# Editing a nanobody against a Lactococcus DUF7674 protein

The target, a DUF7674 family protein from Lactococcus taiwanensis: MINYDNANYVLINKFPKMREIYLEDEDYYEDLPYLFYESEFTPYIMKLIDTNSITQLKEVFEFIEKLLEMGDERLRTLVGVSVVESLFFENKFMENFEELSKLMGKHTLMEFHQCTDFKNRIENEQKK

The starting nanobody: EVQLVESGGGLVQAGGSLRLSCVASGISYSLFNMAWYRQPPGNERDWVATILSDVKFYADSVKGRFTVSRDNAKNTLYLQMNSLEPEDTATYYCWDIVRNIWGQGTLVTVSS

Predicted complex (target, then binder):
Amino acid sequence: MINYDNANYVLINKFPKMREIYLEDEDYYEDLPYLFYESEFTPYIMKLIDTNSITQLKEVFEFIEKLLEMGDERLRTLVGVSVVESLFFENKFMENFEELSKLMGKHTLMEFHQCTDFKNRIENEQKK
Amino acid sequence: EVQLVESGGGLVQAGGSLRLSCVASGISYSLFNMAWYRQPPGNERDWVATILSDVKFYADSVKGRFTVSRDNAKNTLYLQMNSLEPEDTATYYCWDIVRNIWGQGTLVTVSS
């Protein structure tokens, strides 16, 4: 079962590097999945982009797709805010989006679509 | 510098069809992550369709009637519009999401 309450557990069981980081300060992260995902998982993804680590990026985006497809509403919100939206506003991520989007499933692409539409609405309002 | 140029707009009767094109000018250009928006006369710009990689998304008002597609060999994005209604009257724009580049638009007028 994948849900918000076990979000940190699911992440650290999948990625040994995330487990290493989590166990170094377990009390800090235990009840703060937004913090753990945004401050540790998203930068981990950015590091994989920097090193052109395609195999690991495939695993990451398969994992993200699984969370979005099979997780509860709170988990989807967590992933949408702390991972997808955070990546969307990283210039280096967007510079690579064409290639990275080939690794994404439809649920992940839906989240990015929502970010693109949101950006467009904000930019139109600011022109007024 | 890359420019997007829409074409294919015009006057059509309700129930008719049009195919809009969006061509990237200049050097070979990827249309991998693109969207169509439209601006009805006197109104705000509305989202119509998005293509991200192989996945297509449509506004509820056009779902089943409009199809977005791309032909990378021709460096062209398409919007096939079927069963047109007067409410589809608008200036249609293509948008390169990653590069944040808009075309200048092509006018579609659907008469009753």

The site was a largely helical surface where the target's hydrophobic F97, L109 and M110 lay among polar residues such as E98, H113, T116, D117 and N120. The nanobody met it with its CDR loops and part of its framework. Numbering runs sequentially along each chain, with no antibody scheme. Every structure and binding effect described here was a computational prediction, not a measurement.

Each mutant was built on, and compared with, the best design so far, called the reference.

## N33F

The binder's N33, in CDR1, lay against target F97. With phenylalanine there, predicted affinity rose, and this mutant became the reference. The ring kept that contact and also reached target F88 and T116, probably covering a hydrophobic patch that the small, polar amide had left open.

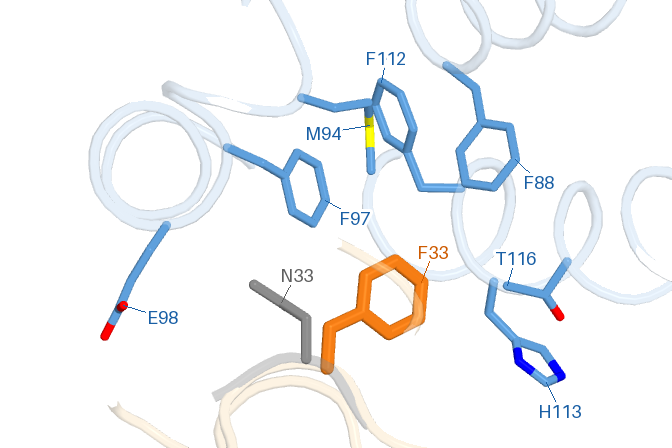
N33F beside target F88, F97 and T116, with the old side chain gray, the new one orange and target residues blue. Each close-up shows one of several predicted models, with close polar atoms joined by dashes; the discussion ignores those that don't recur across predictions.

## L52W and W95Q

In CDR2, L52 touched target F97 and L109, while W95 in CDR3 rested on target T116, K119 and N120. Replacing both sent predicted affinity sharply down, and no reliable pose emerged. Tryptophan may have crowded position 52, or glutamine may have lacked the broad face needed at 95; the pair could not separate these explanations.

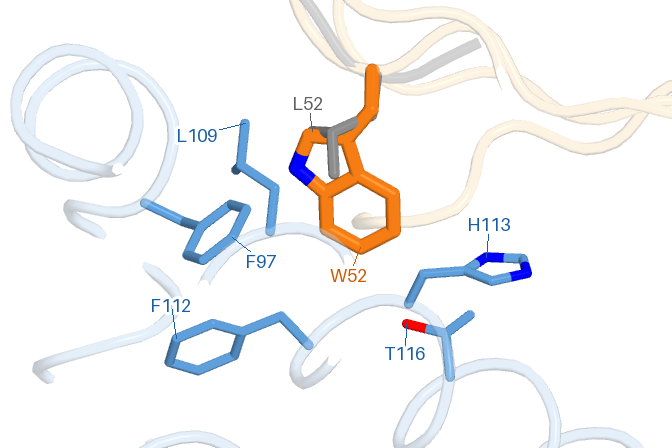
L52W with target F97, L109, F112, H113 and T116.

## S30Y and F33T

The binder's S30 hydrogen-bonded to target E98, and F33 sat against target F88, F97 and T116. Predicted affinity fell steeply for this mutant, which could not be placed with confidence. Losing the ring at 33 was a plausible cause, although the bulky tyrosine may have contributed.

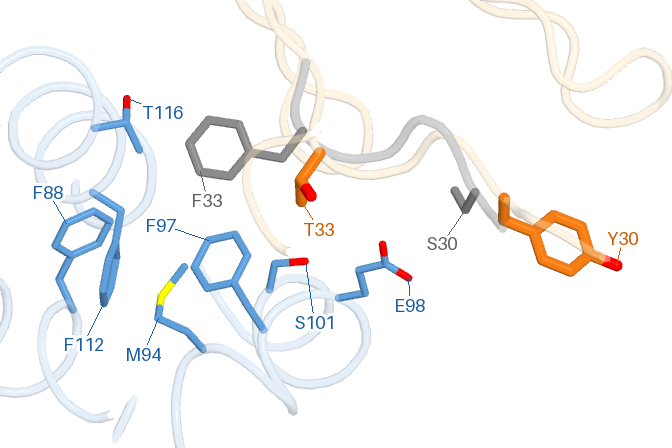
S30Y and F33T near target F88, F97, E98 and T116.

## I97V

I97, in CDR3, contacted target F88 and T116. Shortening it to valine lowered predicted affinity. Valine kept both partners, and binder R45 even moved away from the like charge of target K127, so the contacts did not explain the drop.

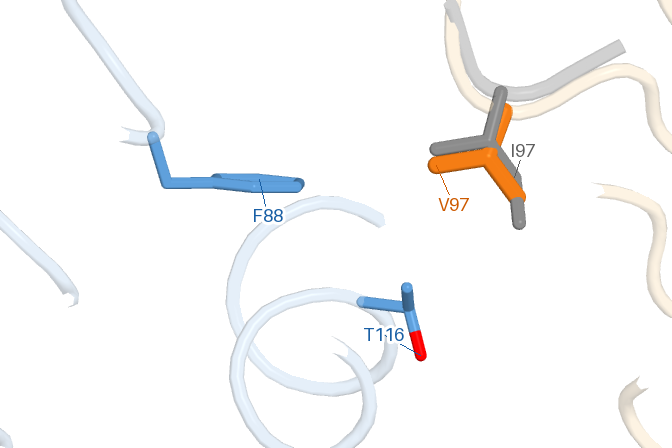
I97V with target F88 and T116.

## S53N

S53, in CDR2, had no lasting contact with the target. Predicted affinity fell when it became asparagine. The amide gained a hydrogen bond to target S101, but the one between binder Y37 and target D117 disappeared, perhaps an unfavorable trade.

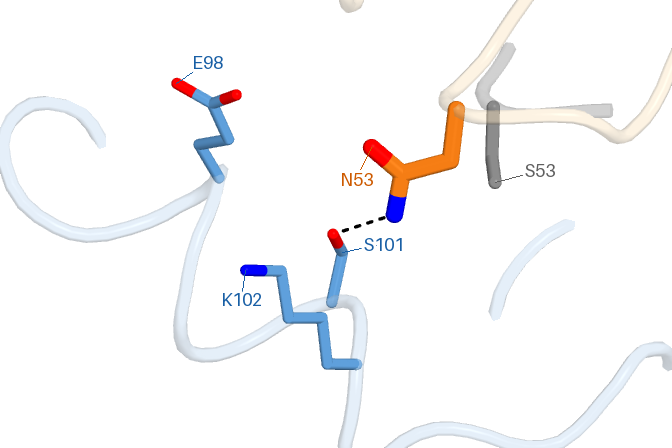
S53N near target E98, S101 and K102.

## F32L and F33G

These neighboring CDR1 rings touched the target together, F32 at F97, E98 and S101, and F33 at F88, F97 and T116. A large fall in predicted affinity followed their replacement. L32 kept only target E98, G33 made no stable contact, and binder I97 lost target F88. New contacts elsewhere, including a salt bridge from binder E44 to target K128, apparently could not compensate for the lost hydrophobic packing.

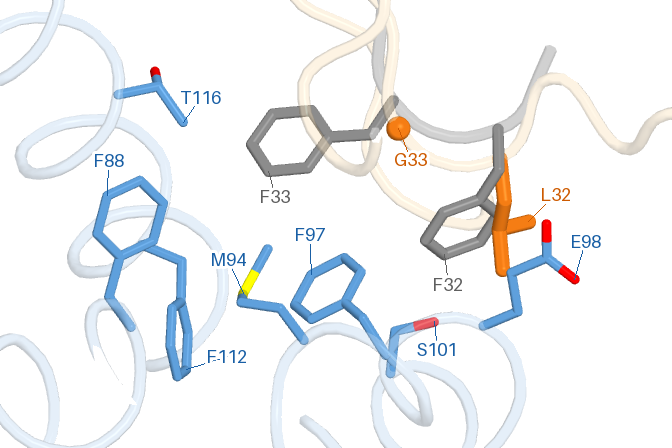
F32L and F33G near target F88, F97, E98, S101 and T116.

## F32P and S53N

Here F32, which touched target F97, E98 and S101, became proline, and the uninvolved S53 again became asparagine. Predicted affinity rose, and both edits passed into the reference. P32 contacted only target E98 and N53 merely grazed S101 and L109, but binder F33 now also reached target F112 and H113. Since S53N alone had been unfavorable, proline probably made the difference, perhaps by shaping CDR1 so that F33 seated more fully.

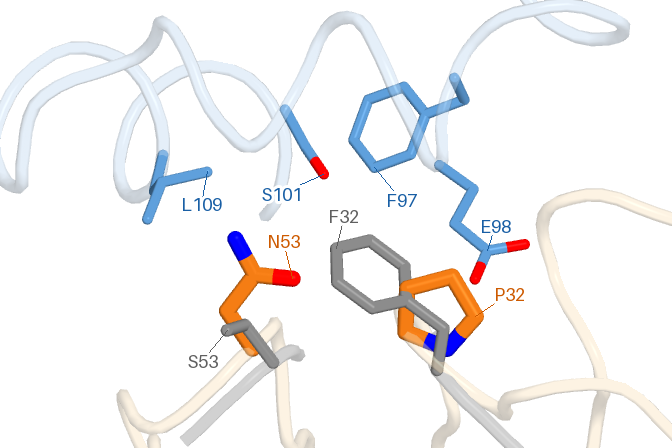
F32P and S53N with target F97, E98, S101 and L109.

## I97V with P32 and N53

In the updated reference, binder I97 still lay against target F88 and T116. This time valine left predicted affinity essentially unchanged, and the edit was not kept. Its contacts were preserved, so the cost of the missing methyl group seemed to depend on the surrounding design.

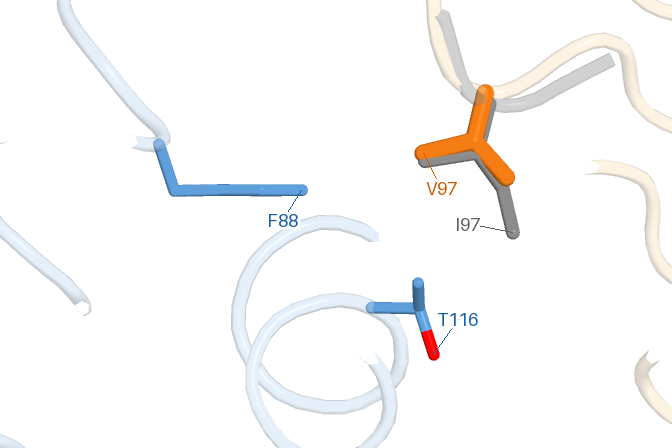
I97V beside target F88 and T116.

## S30N and I97V

This mutant combined the same valine edit, beside target F88 and T116, with replacement of S30, the hydrogen-bond partner of target E98. Predicted affinity held about level, and the reference stayed. V97 retained its contacts, while N30 lay against target E98 without the hydrogen bond, suggesting that this bond was not decisive.

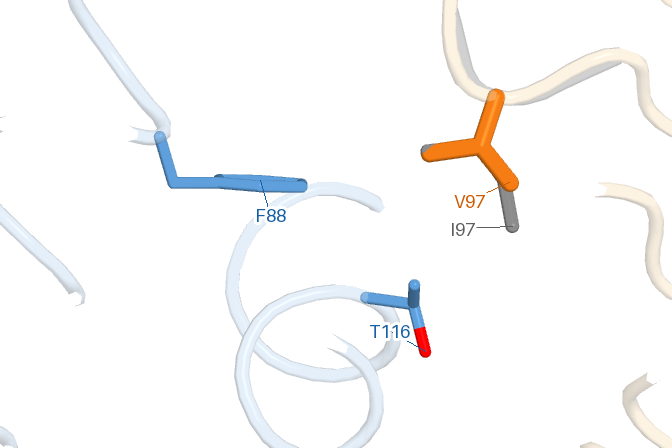
The I97V edit of this pair, with target F88 and T116.

## S30N

Next, S30 alone was changed, again starting from its hydrogen bond to target E98. There was no appreciable shift in predicted affinity, and the edit was set aside. Asparagine both touched and hydrogen-bonded to the glutamate, so either small polar residue appeared adequate.

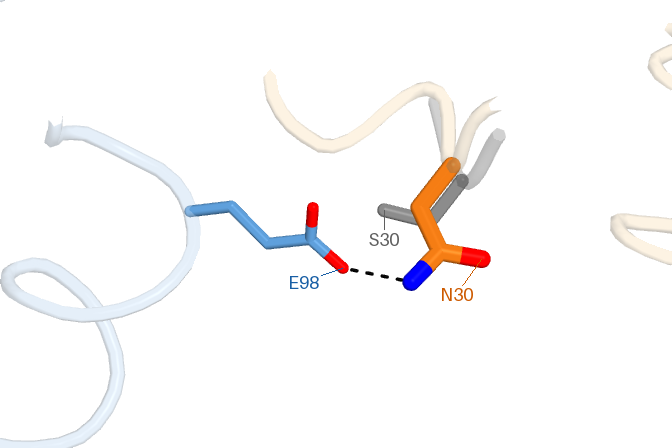
S30N with target E98.

## F33S and F57L

By now binder F33 contacted target F88, F97, F112, H113 and T116, and F57 in CDR2 covered target M110 and H113. Without these rings, predicted affinity dropped heavily and the model found no dependable pose. Both edits removed aromatic surface around target H113, which likely mattered, though their shares were unknown.

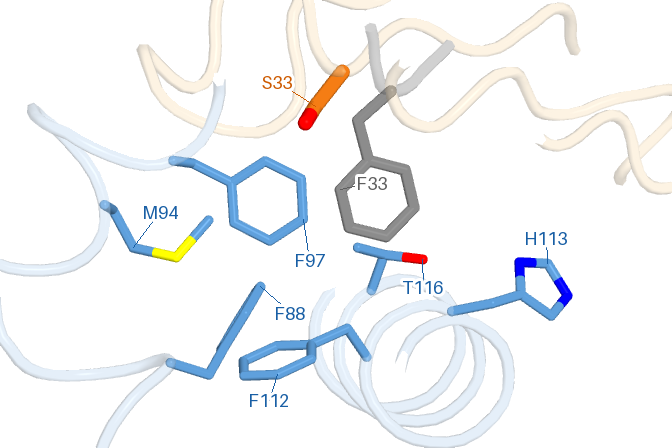
F33S among target F88, F97, F112, H113 and T116.

## S30N and V55L

The S30 edit beside target E98 was now paired with one at V55, a CDR2 residue that only brushed target L109. The result was a rise in predicted affinity and a new reference carrying both edits. N30 kept the hydrogen bond, and L55 packed against target L109 and K106. As S30N alone had been neutral, the gain probably came from leucine's longer reach toward L109 and the aliphatic stem of the lysine.

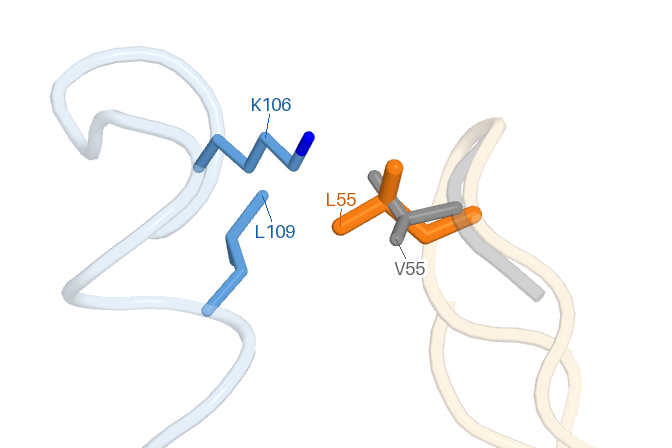
V55L with target K106 and L109.

## F57V and V98E

Binder F57 lay on target M110 and H113, and V98 in CDR3 on target M94 and F97. Predicted affinity fell a long way with the two edits. V57 kept the same partners with a smaller side chain. The binder's new E98 lost target M94, still touched F97, and hydrogen-bonded to the backbone of the target's own E98. Placing a charge on a hydrophobic patch near another glutamate may have been costly, as may losing the ring at 57.

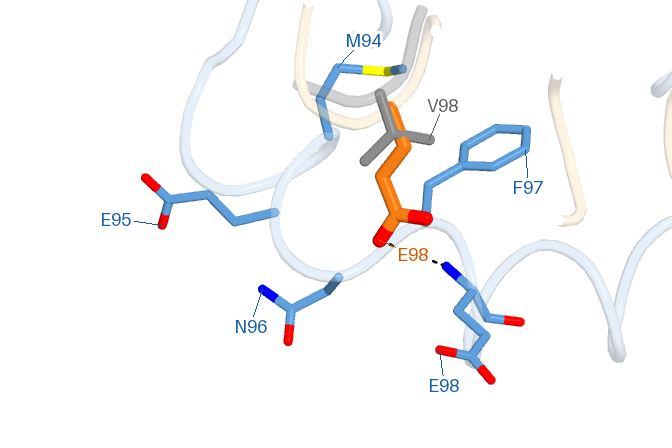
V98E near target M94, E95, F97 and E98.

## F57S and W95N

Small polar residues replaced F57, over target M110 and H113, and W95, over target T116, K119 and N120. This mutant had far lower predicted affinity and no trustworthy pose. Serine and asparagine presumably could not cover the helical surface as the rings had, but neither edit was tested alone.

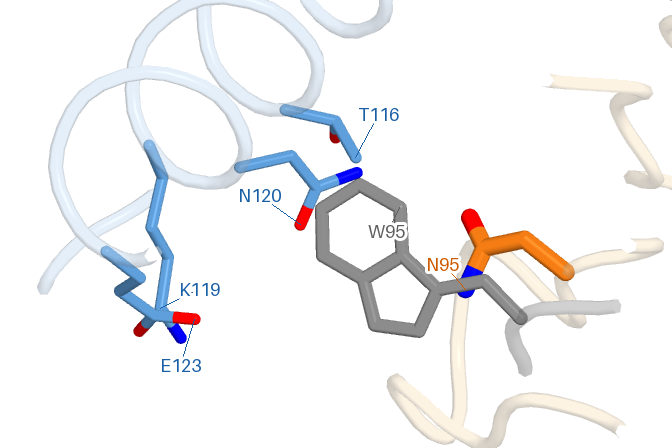
W95N with target T116, K119, N120 and E123.

## N53R and F57N

In the current reference, binder N53 hydrogen-bonded to target S101, while F57 still met target M110 and H113. Changing both brought a steep fall in predicted affinity and left the pose uncertain. Arginine near target K102 could have been repelled, and asparagine was likely a poor partner for the methionine.

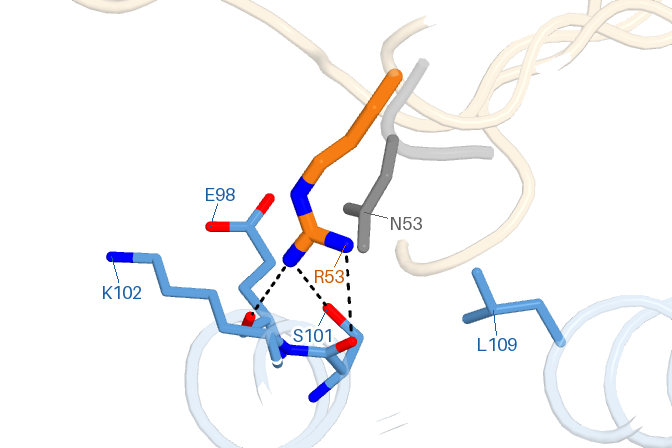
N53R near target E98, S101, K102 and L109.

## L52F and V98T

Binder L52 touched target F97 and L109, and V98 touched target M94 and F97. Predicted affinity fell substantially. F52 spread onto target F112, H113 and T116, while binder F33 lost F88, F112 and H113 and shifted toward target E98 and S101. The new ring seemed to compete with F33 for the same space. T98 also lost target M94, so the blame could not rest on one edit.

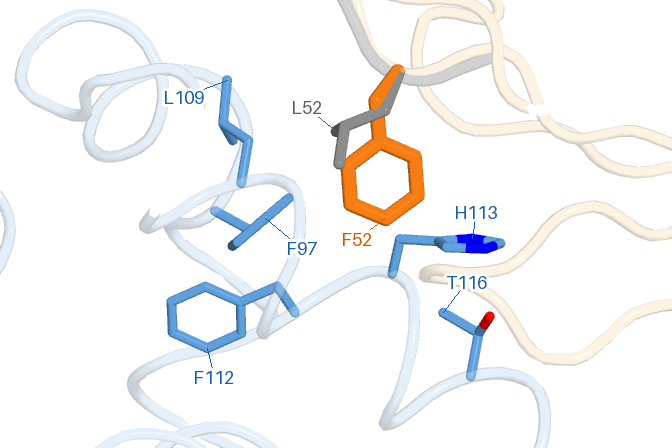
L52F with target F97, L109, F112, H113 and T116.

## The resulting design

The best design overall carried S30N, F32P, N33F, S53N and V55L. Its predicted affinity was far above that of the start, and its interface was modelled with confidence.

Its sequence: EVQLVESGGGLVQAGGSLRLSCVASGISYNLPFMAWYRQPPGNERDWVATILNDLKFYADSVKGRFTVSRDNAKNTLYLQMNSLEPEDTATYYCWDIVRNIWGQGTLVTVSS

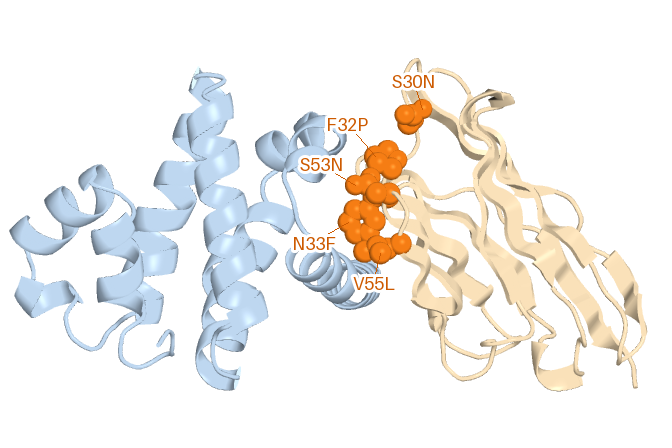
The final complex, with the target pale blue, the binder pale orange and side chains that differ from the start as orange spheres.

## What this target wants

The predictions favored an aromatic ring at binder position 33, set among target F88, F97, F112, H113 and T116, with proline preceding it. Around that ring they favored aliphatic side chains: leucine at 52, leucine at 55 reaching target K106 and L109, isoleucine at 97, and valine at 98 against target M94 and F97. Binder F57 and W95 covered the target from M110 to N120, and every mutant lacking either fared much worse, though always with another edit present.

Polar groups suited the margins. Serine or asparagine served at binder position 30, whereas asparagine at 53 was favored only in the company of P32. The framework added hydrogen bonds from Y37 to target D117 and from R45 to target N120 and N124, although neither position was varied.

On the evidence of paired edits, the predictions argued against shrinking the aromatic residues at 33, 57 and 95, enlarging 52, or putting polar or charged groups at 98. Extra contacts did not ensure a higher predicted affinity, particularly when they came at the expense of F33.